Researcher: The target is a caspase family p20 domain-containing protein from Pseudocrenilabrinae, possibly just one domain of it: MLPTEKELDRLRKEFVSRVSQKNLKQLLEALVTDGILNVTEESISKRVALLITNKTFDGYSTRHGAEKDEYEMHCMLADLGYDVVKCRNLTVKEIEEALQKFSKHPHLVHTDSVFVVIMSHGSLQGVCGTDCKPFEIENIYKSLNTQNCPALHNKPKVIIIQACRGGDFHSFIPEICLSFNATGHAALRGI

The starting design is a 65-residue minibinder: MKVEKFQLSEDEVQLRITDNEGKTIKPPFKLAESVEAYVDEKDRVHIKIIDLLGDTITVIISLGD

Predicted structure:
């Protein structure tokens, strides 16, 4: 069966999205390689990252494809040399707790850098927990700053927020993101 | 940090990132979607990518603090 014009257009968009994700990985690799001044065998071996993936929400639509997003992000972080701590389906309070626990990770004093990644529905000033409450991006940084995490003092900190717009139906509930099988979004996450 | 954005074509953006010591970190990237980039008041680089599928990826980079 030959693909329709609509199917061809979706495949073209998926290809362009895969190229953009490859370019993002190259940007992050360049930053890690060129932006870290004191790289040693130990600091490389101690690289850790936190990856939080929210799929199922109490009041928002399910983020279909979240497992593929987690797999692809995990692979990217691992390719960059990071040992990945994974958390799934966290409320705002659980995100705070995961960040606090991560900020005490014993490798942080030895490593040269850190990634923290949250993939969820978006909110006005950050992301949502599975309880559909907003979590501000600034709180991620605060958990990793010198006051709260002296082990990371003067070390590069990279925060990545992947926010799904909830497919085609978000316009009537801006505080509640709705998603119906994000179109090429799921295919991009499958790369 | 300092970030400069160069629109090379309709679908191609280059970023130049300079740290506080004046060292240029210049990613050789081609981004096919909308790219916004700035440095905030706390000297963090923000890069926001809106892909052709409508999703956003926000990267925030801090070298110090």
């Amino acid at each position: 069966m030959l693909p329709t014009e609509k199917e061809l257009d979706r495949l073209r968009k998926e290809f362009v999205s895969r190229v953009s994700q490859k370019n993002l990985k190259q940007l992050l690799e360049a930053l890690v390689t060129d932006g870290i001044l004191n790289v040693t065998e130990e600091s490389i071996s101690k690289r850790v990252a936190l990856l939080i993936t929210n799929k199922t929400f109490d009041g928002y639509s399910t983020r279909h494809g979240a497992e593929k997003d987690e797999y692809e992000m995990h692979c990217m972080l691992a390719d960059l040399g990071y040992d990945v701590v994974k958390c799934r389906n966290l409320t705002v309070k659980e995100i705070e707790e995961a960040l606090q626990k991560f900020s005490k990770h014993p490798h942080l004093v030895h490593t040269d850098s850190v990634f923290v990644v949250i993939m969820s529905h978006g909110s006005l000033q950050g992301v949502c927990g599975t309880d559909c409450k907003p979590f501000e991006i600034e709180n991620i940084y605060k958990s990793l700053n010198t006051q709260n995490c002296p082990a990371l003092h003067n070390k590069p900190k990279v925060i990545i927020i992947q926010a799904c717009r909830g497919g085609d139906f978000h316009s009537f509930i801006p505080e509640i993101c709705l998603s119906f099988n994000a179109t090429g979004h799921a295919a991009l996450r499958g790369i | 940090m300092k970030v400069e954005k160069f629109q090379l074509s309709e679908d191609e953006v280059q970023l130049r990132i300079t740290d506080n010591e004046g060292k240029t970190i210049k990613p050789p990237f081609k981004l096919a979607e909308s790219v916004e980039a700035y440095v905030d008041e706390k000297d963090r680089v923000h890069i926001k990518i809106i892909d052709l599928l409508g999703d956003t990826i926000t990267v925030i980079i801090s070298l110090g603090d």

Where does it sit?

Modeller: Binder residues 56 to 62 pair, backbone to backbone, with the target strand from K157 to A163. Other binder residues meet the target's helical stretch from K13 to L31 and the helix bearing E138 and Y141, while the binder's tail lies by target N145, T146 and H153. All structures and binding effects here are computed predictions, not measurements.

Researcher: Binder R44 forms a salt bridge with target E138 and rests against Y141. Is R44E bad news for binding?

Modeller: Yes, very bad news in the prediction, so R44 stays. No reliable bound arrangement emerges. The likely reason is that glutamate puts a negative charge beside target E138, turning attraction into repulsion.

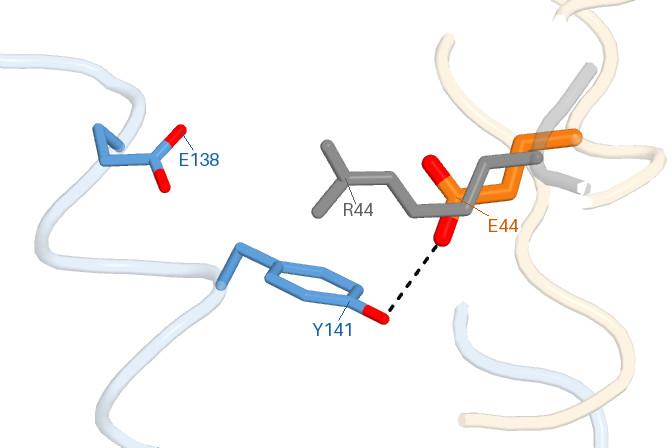
R44E by target E138 and Y141, with the old side chain gray, the new one orange and target residues blue. Dashes in these pictures mark polar contacts in a single prediction; the discussion ignores those that don't recur across predictions.

Researcher: Binder I25, on a strand, packs against target L31 and D34. What verdict would you give I25V?

Modeller: Unfavourable; predicted binding goes down, and I25 stays. Valine keeps no steady contact and the binder shifts. Binder L53 picks up target R12, but binder K30 and L31 leave target N23, and D65 loses its bond to H153. Isoleucine's extra carbon probably supplies the reach to anchor this edge.

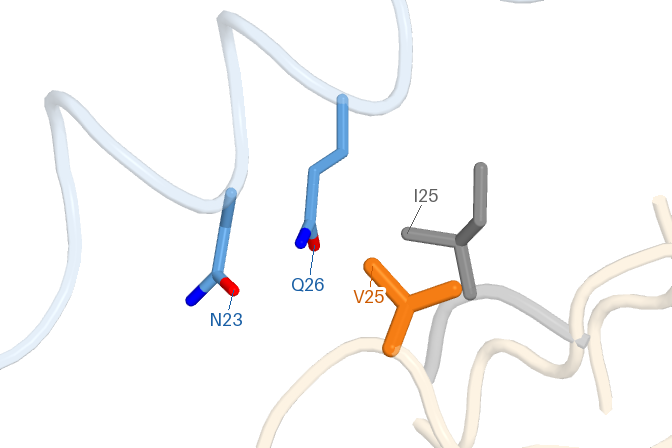
I25V with target N23 and Q26, the old binder laid onto the new pose.

Researcher: In the tail, binder D65 touches target N145 and makes backbone hydrogen bonds to T146 and H153. Judge D65E: does binding drop?

Modeller: No, it is predicted to hold steady, and the edit is not kept. Glutamate lies against target Y141, with backbone bonds to T146, N154 and K157. A chain end can probably trade one set of polar partners for another at little cost.

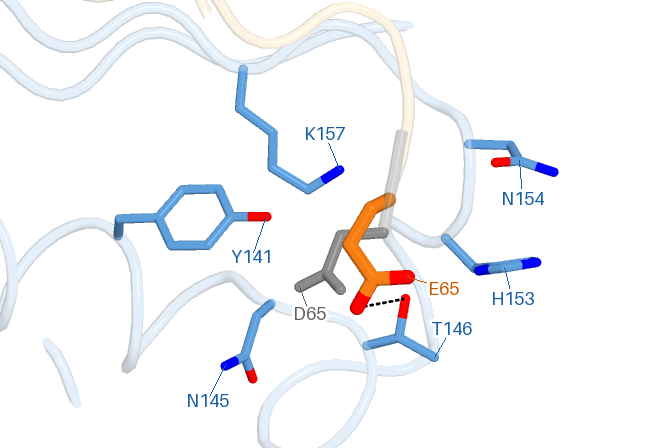
D65E among target Y141, N145, T146, H153, N154 and K157.

Researcher: Binder K30 makes a backbone hydrogen bond to target N23, and binder L31 packs against that same residue. Does K30I/L31F give the target a stronger partner?

Modeller: Yes, a far stronger one by prediction, and this becomes the best design so far. I30 now packs on target N23, which binder F29 leaves, while F31 makes the backbone bond. Binder I25 gains target A30, P28 gains Q26, and D51 hydrogen-bonds to S20. The more hydrophobic pair may seat this segment better along the helix, though neither edit can be credited alone.

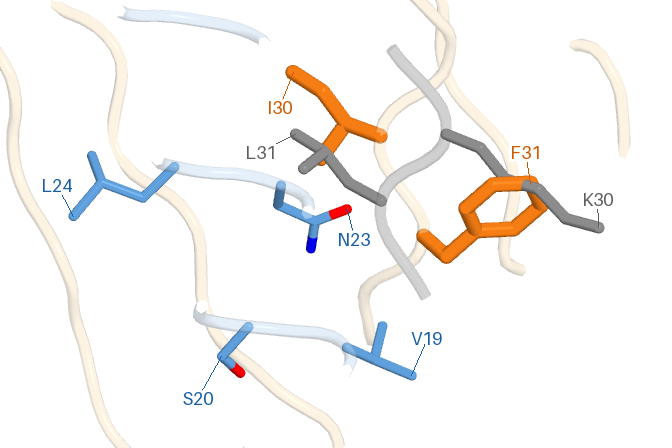
K30I/L31F beside target V19, S20, N23 and L24.

Researcher: Binder S62 pairs with the backbone of target K157 and touches Y141. Is S62K bad news?

Modeller: No, neither good nor bad as modelled, so S62 stays. Lysine loses Y141 but preserves the backbone pairing, and binder D65 adds contacts with target T146, H153 and N154. The pairing needs no particular side chain, which may explain the tolerance.

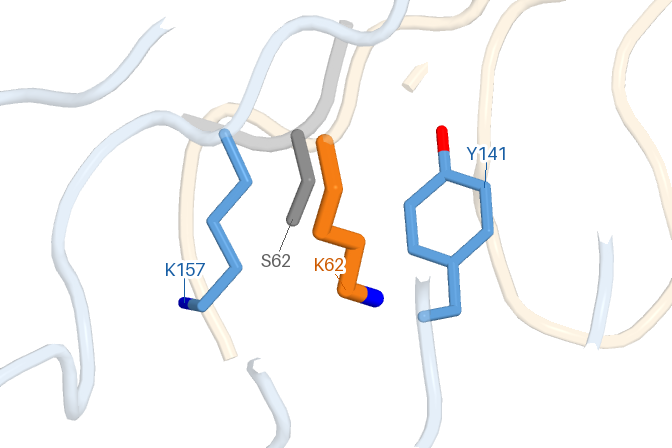
S62K next to target Y141 and K157.

Researcher: On that strand, binder I61 packs against target L31 and V158. What is your verdict on I61V?

Modeller: Neutral; predicted binding is flat, and I61 remains. Valine reaches both target residues, so a slightly smaller branched side chain seems to be enough here.

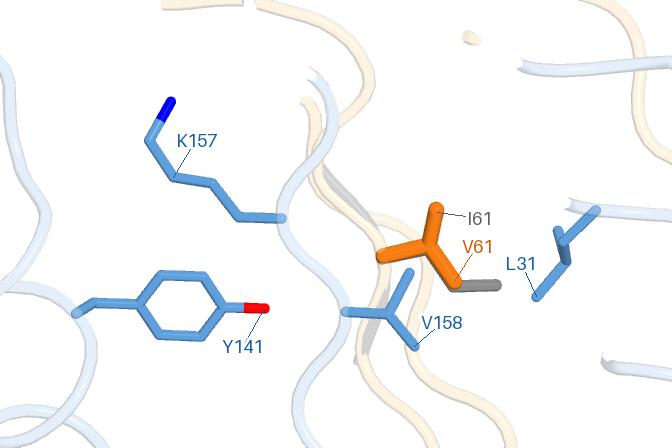
I61V with target L31, Y141, K157 and V158.

Researcher: Two binder loop residues: A32 grazes target N23, and L52 packs against target V16. Does binding drop with A32T/L52F?

Modeller: Yes, it is predicted to drop, and neither edit is kept. T32 has no lasting contact, and F52 sits on target F15 instead of V16. Binder I25 and L63 gain target I36, but I25 loses G35, D51 loses its bond to S20, and L53 leaves K13. Extra bulk at either position could be disturbing the fit against the helix.

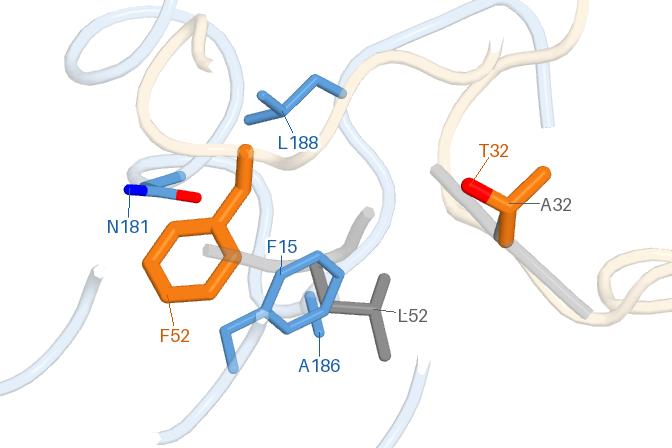
A32T/L52F with target F15, N181, A186 and L188, the old binder laid onto the new pose.

Researcher: Binder T58 pairs with the backbone of target I161, and V59 packs against target L27 and I160. Does T58A/V59Y make a stronger partner?

Modeller: No, a weaker one in the prediction, so both are dropped. A58 retains the pairing and Y59 adds target L24, but the binder moves, with I47 losing target L27 and I57 losing L24. Tyrosine may be too large for this hydrophobic space, although losing the strand-favouring threonine could also matter.

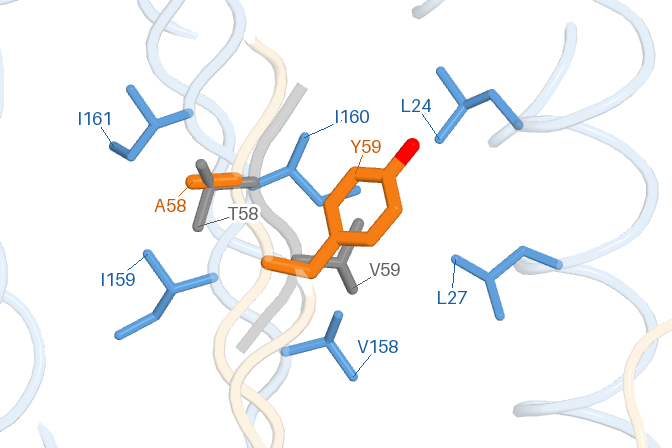
T58A/V59Y with target L24, L27 and V158 to I161.

Researcher: Binder I17, in a strand, only brushes target L31. Is I17A bad news?

Modeller: Yes, the predicted loss is large, and I17 stays. Alanine makes no stable contact and the binder shifts: its K23 loses a hydrogen bond to the backbone of target D34, and its I25 comes off A30 and L31. So faint a direct contact hardly explains this. I17 probably supports the binder's own fold, holding those neighbours in place.

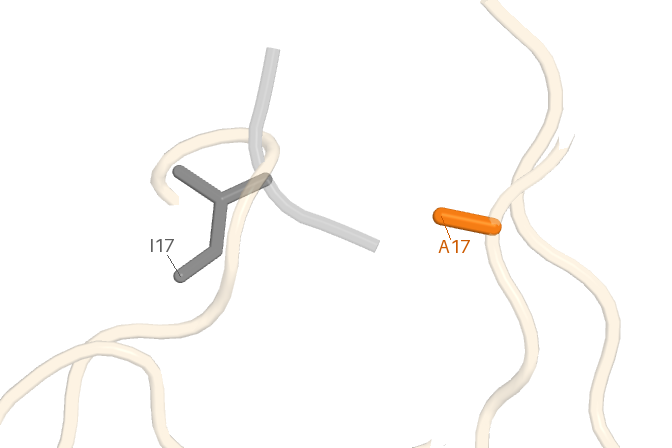
I17A, the old binder laid onto the new pose, with no target residue close enough to draw.

Researcher: Binder V59 sits against target L27 and I160, and binder L63, just past the strand, against target P156. Your verdict on V59R/L63G?

Modeller: Strongly unfavourable; predicted binding falls sharply, and the pair is discarded. The complex has no dependable pose. Arginine would push a long, charged side chain among hydrophobic ones, while glycine removes packing and loosens the backbone. Either could be responsible.

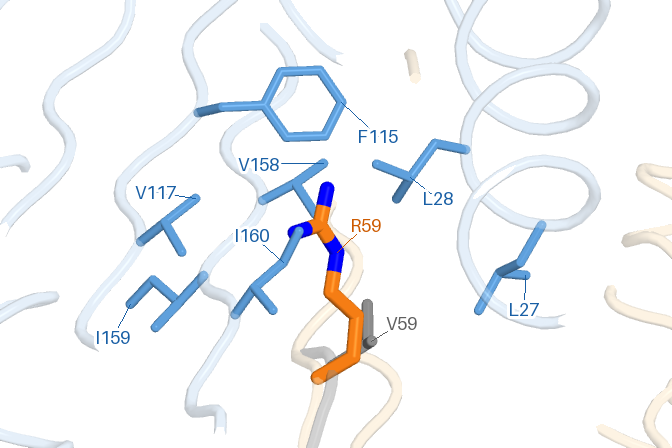
V59R, laid onto the earlier design's pose, with target L27, L28, F115, V117 and V158 to I160.

Researcher: Binder D55 touches target C164 and hydrogen-bonds to the backbone of R165, while binder I61 packs on target L31 and V158. Judge D55E/I61A: does binding drop?

Modeller: No, it holds steady in the model, and neither is carried forward. E55 keeps the aspartate's contacts and also packs on target R165. A61 still meets both its partners, though binder S62 loses target Y141. Together with I61V, this suggests position 61 tolerates smaller side chains, unless E55 masks a cost.

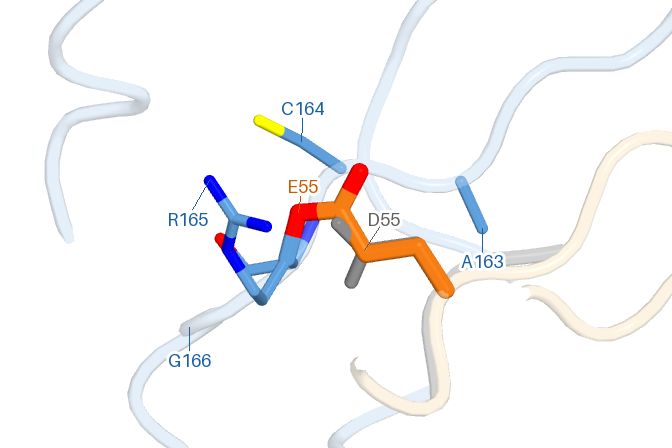
D55E beside target A163, C164, R165 and G166.

Researcher: Back to binder A32 and its glancing contact with target N23. Does A32F give a stronger partner?

Modeller: No, a much weaker one is predicted, so alanine stays. The ring still only skims N23, while binder D51 loses its bond to target S20 and S62 loses Y141. The D51 bond also vanished with A32T/L52F, so bulk at 32 may distort the binder, though the contacts don't fully explain so large a loss.

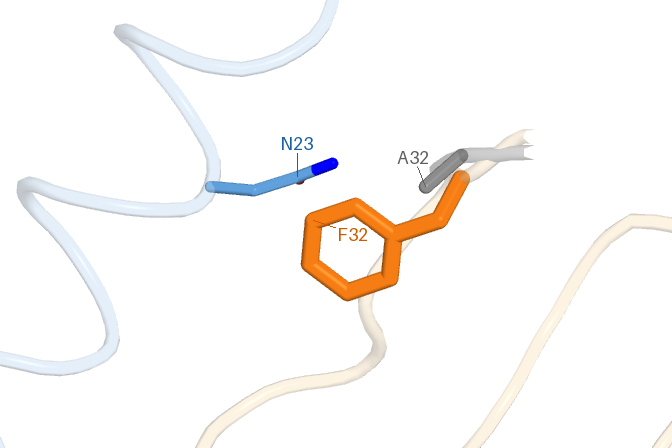
A32F near target N23.

Researcher: Binder E21, in a loop, makes marginal contact with target L37. Is E21D bad news?

Modeller: No, predicted binding is about the same, and E21 is retained. Aspartate keeps the charge but has no persistent contact, suggesting the original one contributes little.

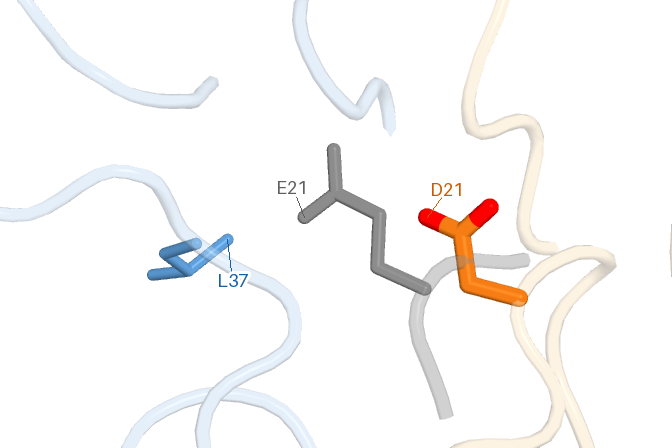
E21D near target L37.

Researcher: Binder P28, on a strand, packs against target Q26. What verdict does P28T get?

Modeller: Favourable; predicted binding goes up, making this the best design so far. T28 forms a backbone hydrogen bond to target Q26. Binder K23 switches from target D34 to N38, I25 trades G35 for I36, and F29 takes over from I30 in packing on N23. Unlike proline, threonine has a backbone NH and suits a strand, which may help this stretch settle against the helix.

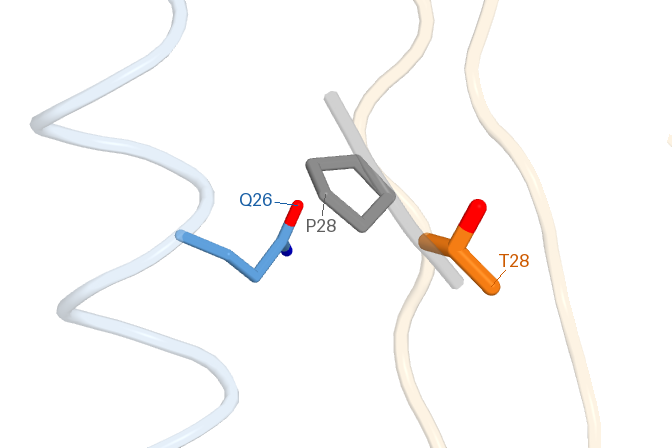
P28T beside target Q26.

Researcher: In this design, binder D65 hydrogen-bonds to target T146, makes a backbone bond to N154 and forms a salt bridge with K157. Does binding drop with D65E now?

Modeller: No, the prediction is again level, and D65 stays. Glutamate retains only the bond to target N154, and binder K23 loses N38. These exposed polar contacts apparently add little, perhaps because water competes for them.

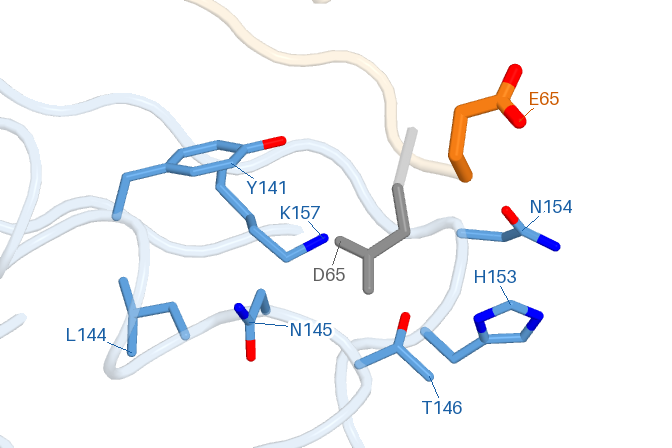
D65E with target Y141, L144, N145, T146, H153, N154 and K157.

Researcher: Binder F31 now packs against target F15. Does F31Y offer a stronger partner?

Modeller: No, an equivalent one as computed, so F31 remains. Tyrosine touches target F15 and V19 only lightly. The position seems to accept either aromatic ring, with no benefit from the hydroxyl.

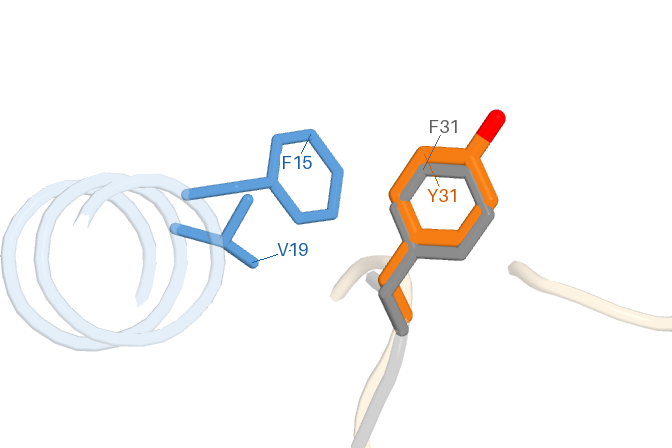
F31Y by target F15 and V19.

Researcher: Binder I30 now has a backbone hydrogen bond to target N23, and binder S34 has no regular target contact. Is I30V/S34G bad news?

Modeller: Neither good nor bad in the prediction, and the pair is not adopted. V30 keeps the bond and G34 stays clear of the target, although binder F31 loses target F15. Valine probably preserves the local backbone shape, being branched like isoleucine.

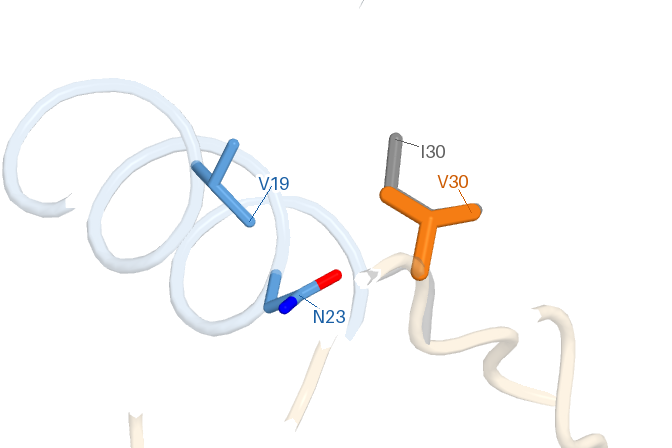
I30V with target V19 and N23, the old binder laid onto the new pose.

Researcher: Binder E33 has no steady target partner in this design, while D65 has its polar links to target T146, N154 and K157. Your verdict on E33D/D65S?

Modeller: Neutral; expected binding is flat, and neither is kept. D33 also stays off the target. S65 makes backbone bonds to target T146 and N154 without the salt bridge, suggesting the tail's side-chain charge is dispensable.

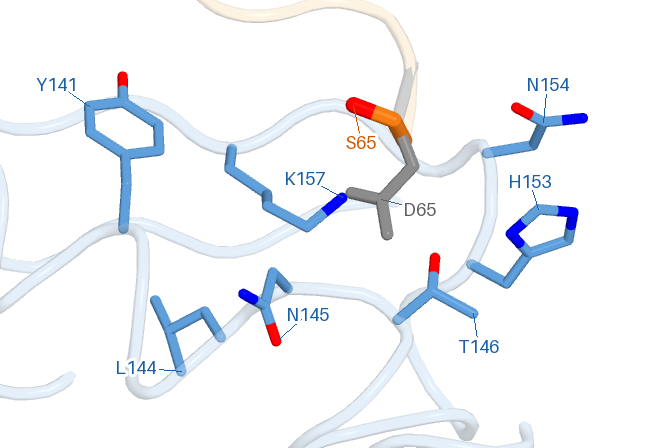
D65S among target Y141, L144, N145, T146, H153, N154 and K157.

Researcher: Which design is best overall?

Modeller: The one carrying P28T/K30I/L31F, predicted to bind far better than the start, with a confidently modelled interface: MKVEKFQLSEDEVQLRITDNEGKTIKPTFIFAESVEAYVDEKDRVHIKIIDLLGDTITVIISLGD

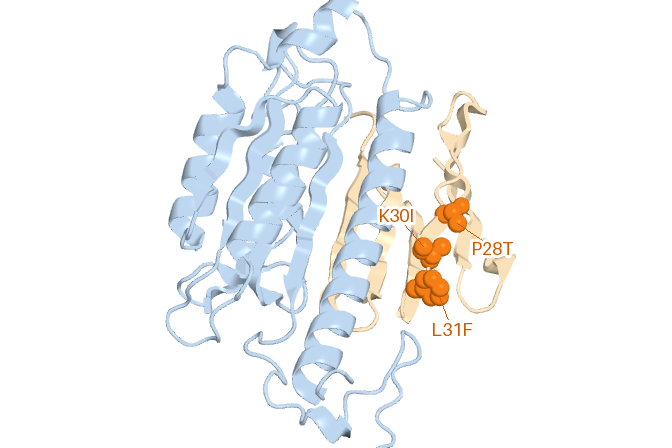
The final complex, target pale blue and binder pale orange, with side chains that differ from the start as orange spheres.

Researcher: What does this target want from a binder?

Modeller: The predictions favour a strand at binder positions 56 to 62, paired with target K157 to A163, with hydrophobic I57 and a compact V59 facing target L24, L27 and I160. They favour a positive side chain at binder 44, opposite target E138, and isoleucine at 25 against target A30, L31 and I36, apparently supported by binder I17. Along target N23 and Q26, they prefer threonine to proline at binder 28, with a branched hydrophobic residue at 30 and an aromatic one at 31.

Binder positions 21, 61, 62 and 65 look tolerant of the changes tried. The predictions argue against a negative charge at 44, trimming 17 or 25, and bulk at 32. Large or charged residues at 59, phenylalanine at 52 and glycine at 63 are also suspect, though each appeared only alongside another edit.